# Mutating a minibinder against a Streptomyces neutral protease

The target is the extracellular small neutral protease of Streptomyces lividans.

Target sequence: YQPSAGSGEDAAANRAFFEAVVKSVAEKRAANPSAAAAVTVYYSATNAPSFRSQISRSAQIWNSSVSNVRLAESSSGADFAYYEGNDSRGSYASTDGHGSGYIFLDYRQNQQYDSTRVTAHETGHVLGLPDHYSGPCSELMSGGGPGPSCTNPYPNSTERSRVNQLWAYGFQAALDKALEKASQR

Starting binder sequence: MEYPGFFNFKTKEAQEEQIEIQKKGYKKRIEELIKKIEEAAKYVKDEELLKLKDFVLKNVKKMMEKDKDPDELNMIVIPLVLVLGLLIESIKNQ

Computed backbone of the complex, before any changes:
């Protein structure tokens, strides 16, 4: 894996752009103090009974790590679901990156790697984070890249901040509905 | 968008394929967010917010001219989500 080539000037400009936008948004939100409460994303573990403890622990970890989104189990009407089985690809997530979709937990991979870390990593995709396989064990989204001796199931400070930023305005579906309503004036 | 596994790399070629899949997914999400931002902007009266929207879209489009890895593309998603959220809130408050 090779990161994209970029000059030091480009990286500095991109960071300055990011910081300027974050600052402008914070100022606008402070001027209109209508803080949105954290949204709850519901998950179903019904189809992954072998991993109920890892799924519960993963939800606990994420709920203690981020503030703008929370995970709760529901047996009906869930936003995303966990499944289990055998797949040569290993565990994976099929998701919009904003609370919807499903996670597949592969039996062999969850025996080879720390199963709570595998579960929390895939849940990170549902919450919006990309893979970063070249990262260290301290990064949850480095997945299996650090090897099977890595047992860390916690997102680091950067990963926590990104999830909070991605969820600052709640569900994408709620924004989509508001936009649709606006277009019907 | 599909995230093709916790870790399944056996070769450099397999690693590169996984990265290209993620790049394609994030590029699609970025394009969709830009379209939603442009649509939302039609209903916004706040001129200062429209200037912020123009600034964000100009910079994102420039950044997208160069190859980006999935982590960099994910970072680009954040200002788009934040601007879209502000635009929608502005519409609701009008």
């Amino acid at each position: 894996y090779q990161p994209s080539a970029g000059s030091g000037e480009d990286a500095a400009a991109n960071r300055a752009f990011f910081e300027a936008v974050v600052k402008s948004v914070a100022e606008k939100r402070a001027a209109n103090p209508s803080a949105a409460a954290a949204v709850t994303v519901y998950y179903s573990a019904t189809n992954a009974p072998s991993f109920r403890s890892q799924i519960s622990r993963s939800a606990q970890i994420w709920n203690s790590s981020v503030s703008n989104v929370r995970l709760a189990e529901s047996s009906s009407g869930a936003d995303f679901a966990y499944y289990e089985g055998n797949d040569s690809r290993g565990s994976y997530a099929s998701t919009d990156g904003h609370g919807s979709g499903y996670i597949f937990l592969d039996y062999r991979q969850n025996q080879q790697y720390d199963s709570t870390r595998v579960t929390a990593h895939e849940t990170g995709h549902v919450l919006g984070l990309p893979d970063h396989y070249s990262g260290p064990c301290s990064e949850l989204m480095s997945g299996g890249g650090p090897g099977p001796s890595c047992t860390n199931p916690y997102p680091n400070s950067t990963e926590r901040s990104r999830v909070n930023q991605l969820w600052a305005y709640g569900f994408q579906a709620a924004l989509d509905k508001a936009l649709e309503k606006a277009s019907q004036r | 968008m599909e995230y093709p596994g916790f870790f399944n790399f056996k070769t450099k070629e397999a690693q590169e394929e996984q990265i290209e899949i993620q790049k394609k997914g994030y590029k699609k999400r970025i394009e969709e967010l830009i379209k939603k931002i442009e649509e939302a902007a039609k209903y916004v009266k706040d001129e200062e917010l429209l200037k912020l929207k123009d600034f964000v879209l100009k910079n994102v489009k420039k950044m997208m001219e160069k190859d980006k890895d999935p982590d960099e593309l994910n970072m680009i998603v954040i200002p788009l989500v934040l601007v879209l959220g502000l635009l929608i809130e502005s519409i609701k408050n009008q």

Every structure, and the direction of every change in binding, is a computational prediction unconfirmed by measurement.

## Trial 1: F6Y+I19F+D67N+D71R

With F6Y+I19F+D67N+D71R, predicted binding is about the same. Binder F6 fills a pocket lined by target Q109, Y113, R117, V118, H121, G143 and G144, and tyrosine fits there too, adding hydrogen bonds to R117 and the G143 backbone. D71R trades a salt bridge with target R162 for one with E139, while the other mutated positions hardly reach the target. The starting design stays.

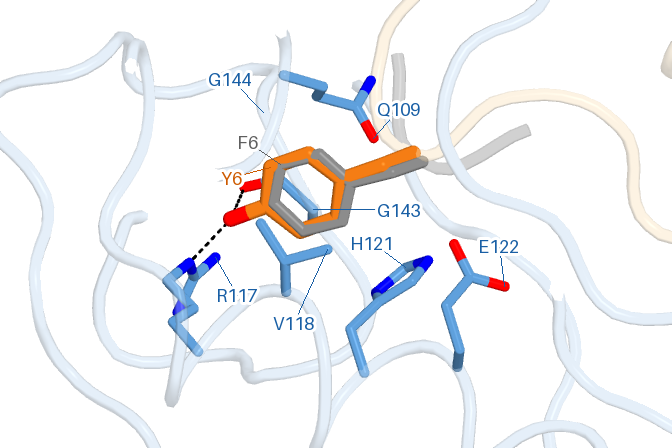
F6Y near target Q109, R117 and H121, with the old side chain gray, the new one orange and target residues blue. Throughout, dashed lines are the polar contacts of just the one model drawn; only those that persist from model to model count as bonds in the text.

## Trial 2: G5Y+R29E

G5Y+R29E improves the modelled interface. Binder G5 offers only a backbone hydrogen bond to target Y133; tyrosine keeps it, lies against target R89, S91 and Y92, and hydrogen-bonds to R89. Binder E29 hydrogen-bonds to target H98, which arginine only grazed. Either gain could explain the result, and both mutations are carried forward.

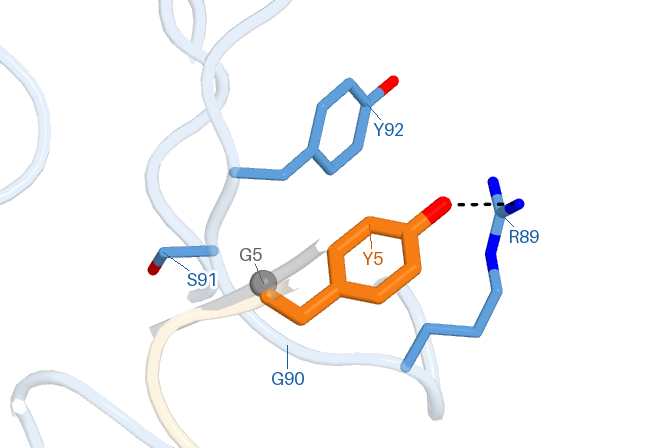
G5Y beside target R89, S91 and Y92.

## Trial 3: F6P+F7W

The F6P+F7W variant is predicted to bind better. Binder P6 gives up much of the pocket but touches target H121, Y133 and G143 and keeps the backbone hydrogen bond with G144. Next door, binder W7 spans target Q109 and Y113, where phenylalanine reached only Y113. The broader ring may compensate for the smaller neighbour, though their effects are not separated. Both join the best design so far.

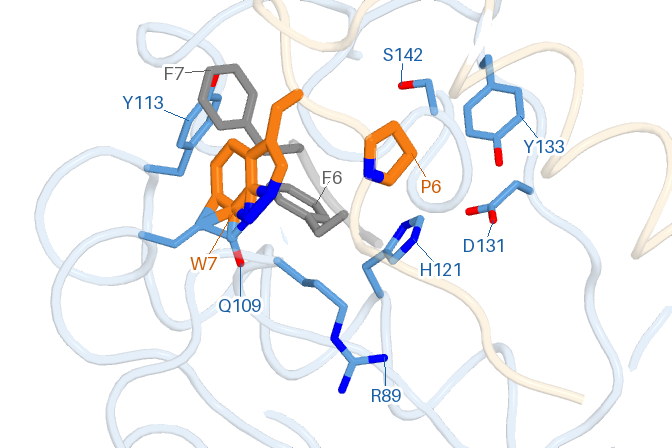
F6P+F7W among target Q109, Y113, H121 and Y133.

## Trial 4: M63L+M75D

M63L+M75D is predicted to be harmless but brings no gain. Binder L63 meets target F17 and F18, where methionine met N14 and F17. Binder D75 stays against target F18 and adds a salt bridge to R162. The cost of placing a charge beside a hydrophobic ring may cancel that benefit. Neither mutation is kept.

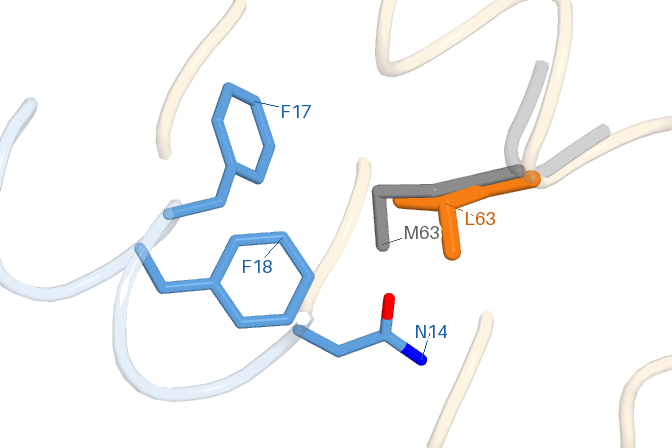
M63L next to target N14, F17 and F18.

## Trial 5: P6K+N59V

Under P6K+N59V, the modelled interface deteriorates sharply. The binder shifts, and its K6 leaves the proline's site to pair its backbone with target A93 and lie against H125. Binder E2 loses its salt bridge to target R89. Since binder V59 touches target F17 just as asparagine did, lysine is the likelier cause. The pair is dropped.

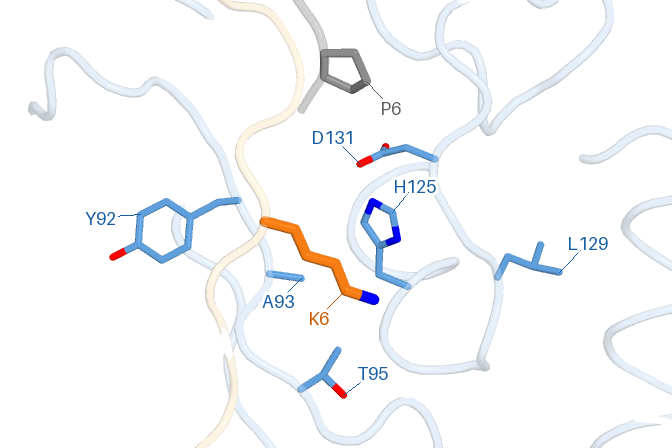
P6K near target A93, T95 and H125, with the old binder overlaid on the new pose.

## Trial 6: P6A+V81M

P6A+V81M makes little difference to predicted binding. Binder A6 exchanges the proline's contacts for a backbone hydrogen bond to target Y133, and the strand slides so that binder Y3 and Y5 pair with target T95 and A93. Binder M81 reaches target H98 and L166, where valine made only glancing contacts. Gains and losses seem to balance, and the best design so far stands.

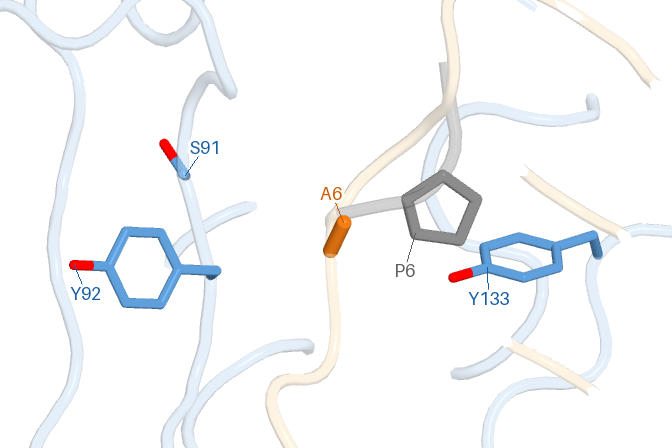
P6A near target S91, Y92 and Y133, with the old binder overlaid on the new pose.

## Trial 7: W7Q+K10I

W7Q+K10I is predicted to be roughly neutral. Binder Q7 retains the tryptophan's partners, target Q109 and Y113, and hydrogen-bonds to Q109, perhaps making up for the missing ring. Binder position 10 makes no lasting contact as either lysine or isoleucine. Neither mutation is adopted.

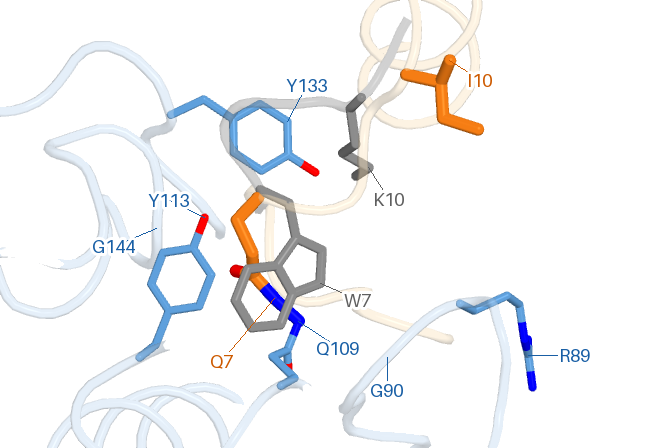
W7Q+K10I with target R89, Q109, Y113 and G144.

## Trial 8: Y43K+L52F+M63L+M75D

The Y43K+L52F+M63L+M75D variant is predicted to bind far worse and is discarded. Binder K43 still touches target A182 and S183 and adds hydrogen bonds to the target backbone. Binder F52 spreads from target S24 onto V21, V25 and K28, while binder F55 loses target F17. Because M63L+M75D was neutral in trial 4, suspicion falls on Y43K, L52F or the combination. A bulkier side chain may gain contacts while dislodging its neighbours.

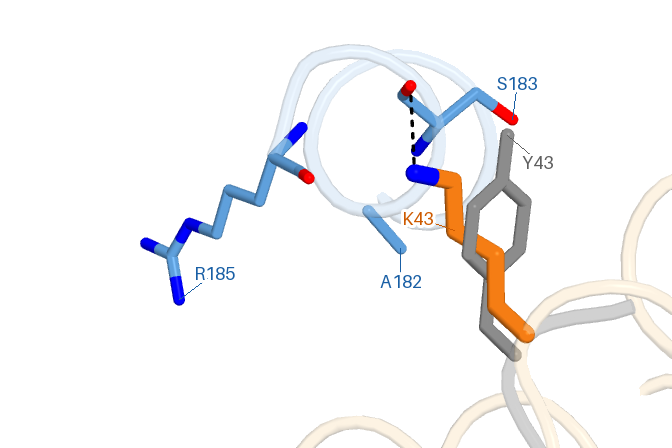
Y43K beside target A182, S183 and R185.

## Trial 9: E2I+P4I+D71I+P79I

E2I+P4I+D71I+P79I is predicted to be helpful. Binder I2 gives up the salt bridge to target R89 and lies along S94, T95 and D96, while binder I4 rests on target Y92 and S94. Isoleucine suits strands and, unlike proline, has a backbone NH for hydrogen bonding. The strand slides, pairing binder Y3 and Y5 with target T95 and A93 and seating binder W7 in the pocket that F6 once filled.

Binder I71 keeps target H132 but loses the salt bridge to R162, and binder I79 retains target F18 and V21 but not F17. No single mutation can take the credit, and all four enter the best design so far.

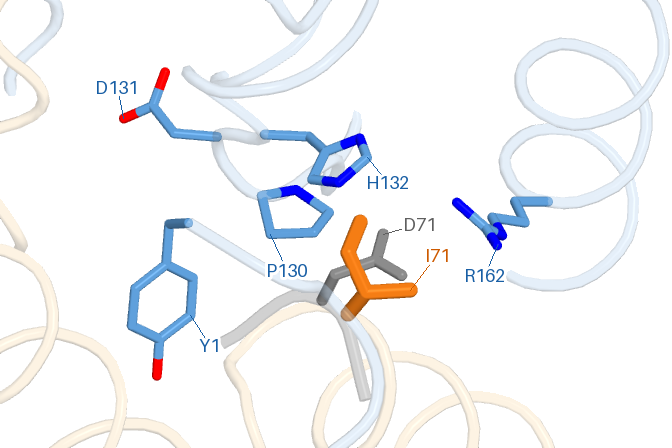
D71I among target P130, H132 and R162.

## Trial 10: Y43Q+D69A+I91Y+N93A

Y43Q+D69A+I91Y+N93A is predicted to be very harmful. Binder Q43 keeps target A182 but loses S183, and binder Y91 loses the isoleucine's contact with target A182. Binder A69 gains target Y1 and P3, while binder A93 has no steady partner. A looser hold on the target helix around A182 is a plausible cause. The set is rejected.

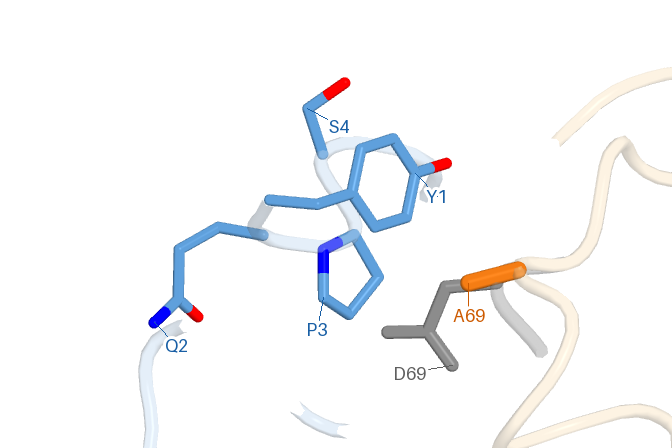
D69A near target Y1, Q2, P3 and S4.

## Trial 11: Q18N+I88L

After Q18N+I88L, the modelled interface is about as good as before. Binder N18 loses only a faint contact with target Y133. Binder L88 keeps target L175 and L179 and adds A178, suggesting that this hydrophobic patch accepts either isomer. The best design so far is unchanged.

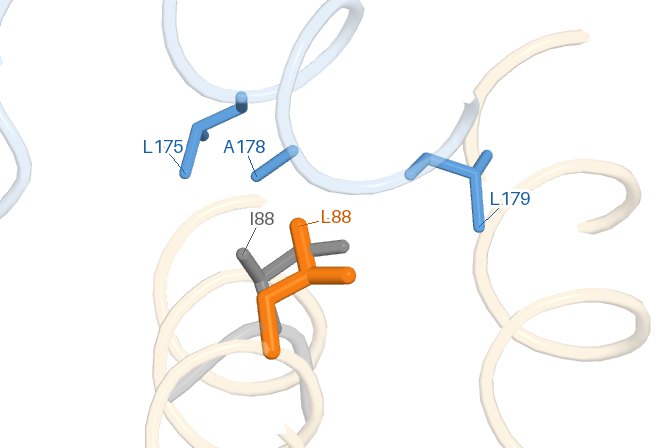
I88L against target L175, A178 and L179.

## Trial 12: I4Y+P6S

With I4Y+P6S, the modelled interface probably deteriorates. Binder S6 hydrogen-bonds to target S91, H121 and E122 rather than Y133. Binder Y4 leaves target Y92 and S94 and takes over the pairing with A93 from binder Y5. The new polar bonds may not repay this change of strand register, and the pair is set aside.

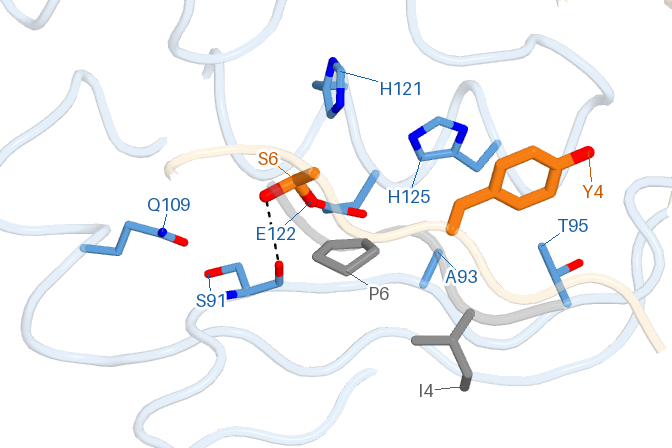
I4Y+P6S with target S91, A93, E122 and H125.

## Trial 13: Y3N+P70Y

The Y3N+P70Y variant is predicted to bind far worse. Beforehand, binder Y3 pairs its backbone with target T95, and binder P70 just brushes target P130. Afterwards the binder cannot be placed reliably, so contacts cannot explain the result. Asparagine might weaken the strand, or tyrosine might disturb the helix. Neither is kept.

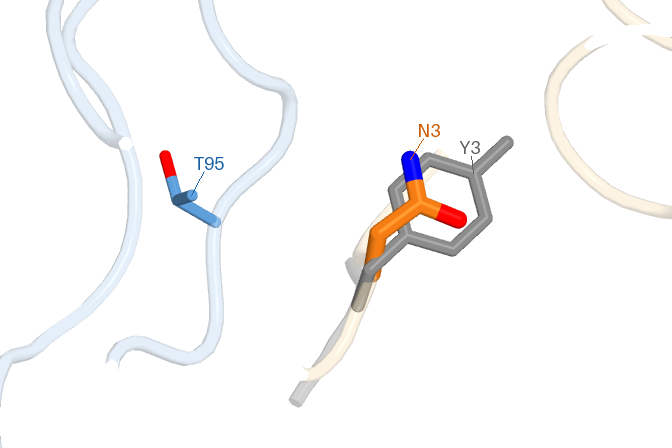
Y3N with target T95.

## Trial 14: K36M+P70M

The prediction for K36M+P70M is that it is probably harmful. Binder M36 keeps target L179 and gains L175, but cannot form the lysine's salt bridge with D176. Binder M70 makes fuller contact with target P130. The added hydrophobic contact may be worth less than the lost charge pair, and both mutations are left behind.

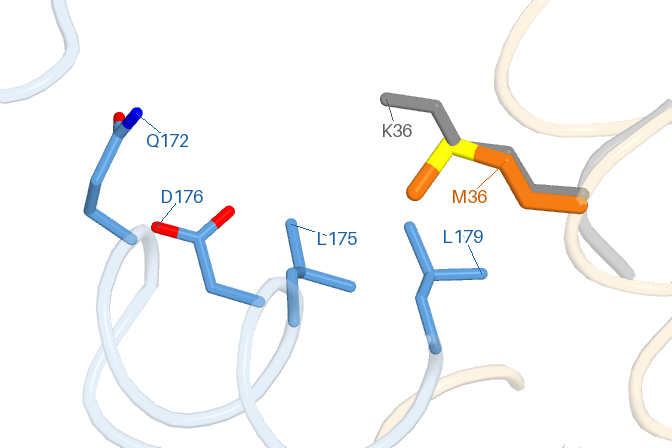
K36M beside target L175, D176 and L179.

## Trial 15: K36Y+L86A

K36Y+L86A makes the modelled interface deteriorate greatly. Binder Y36 moves to target A178 and K181, again forfeiting the D176 salt bridge. Binder L86 nestles among target V25, K28 and Y169, and the short alanine holds none of them. Either loss could matter, and the pair is rejected.

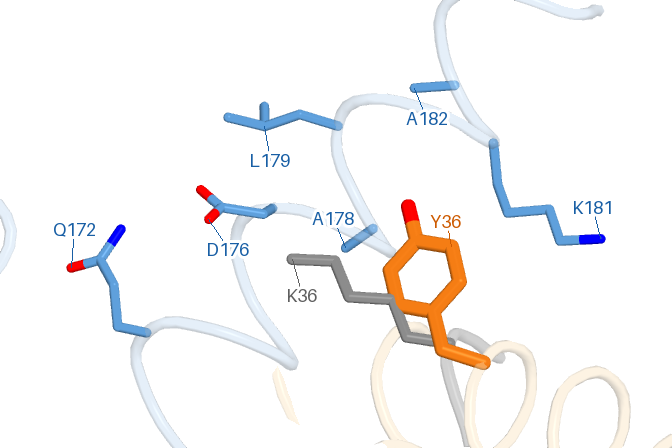
K36Y near target D176, A178, L179 and K181.

## Trial 16: Y5S+W7F

The Y5S+W7F variant is predicted to bind about equally well. Binder S5 keeps the backbone pairing with target A93 and replaces some ring contacts with hydrogen bonds to H125 and D131. Binder F7 fills the same pocket as tryptophan, so either ring appears to serve. Neither mutation is carried forward.

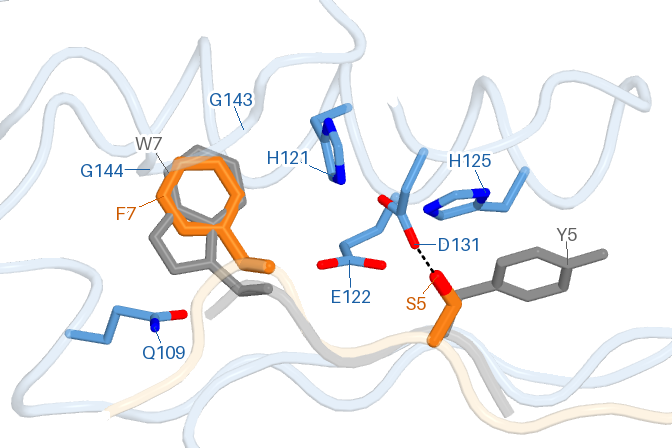
Y5S+W7F among target Q109, H121, H125 and D131.

## The final design and what the target wants

The overall best design comes from trial 9. It carries E2I+P4I+G5Y+F6P+F7W+R29E+D71I+P79I and is predicted to bind far better than the start, with a confidently modelled interface.

Final binder sequence: MIYIYPWNFKTKEAQEEQIEIQKKGYKKEIEELIKKIEEAAKYVKDEELLKLKDFVLKNVKKMMEKDKDPIELNMIVIILVLVLGLLIESIKNQ

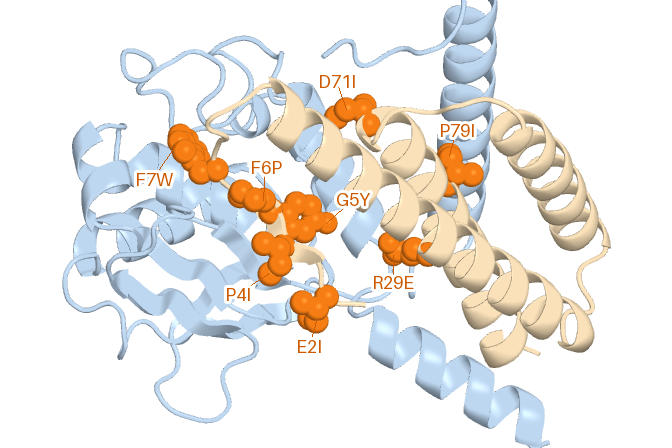
The final complex, with the target pale blue, the binder pale orange and side chains that differ from the start as orange spheres.

The predictions favor a binder strand whose positions 3, 5 and 7 pair with target T95, A93 and S91. They favor isoleucine at binder positions 2 and 4, a compact residue such as proline at 6, and, in this register, an aromatic ring at 7 for the pocket around target Y113 and H121.

On the binder's helices, they favor hydrophobic side chains at 55, 63, 79, 82 and 86 along the target surface from F17 to V25, and aliphatic ones at 88 and 91 against target L175, L179 and A182. Binder Y43 covers target A182 and S183, while binder K36 and E29 supply polar partners for target D176 and H98.

The predictions argue against lysine at binder position 6, shrinking L86, replacing K36 or Y43, and the pairs Y3N+P70Y and probably I4Y+P6S. Each warning comes from mutations made in combination, so the blame on any one remains an inference.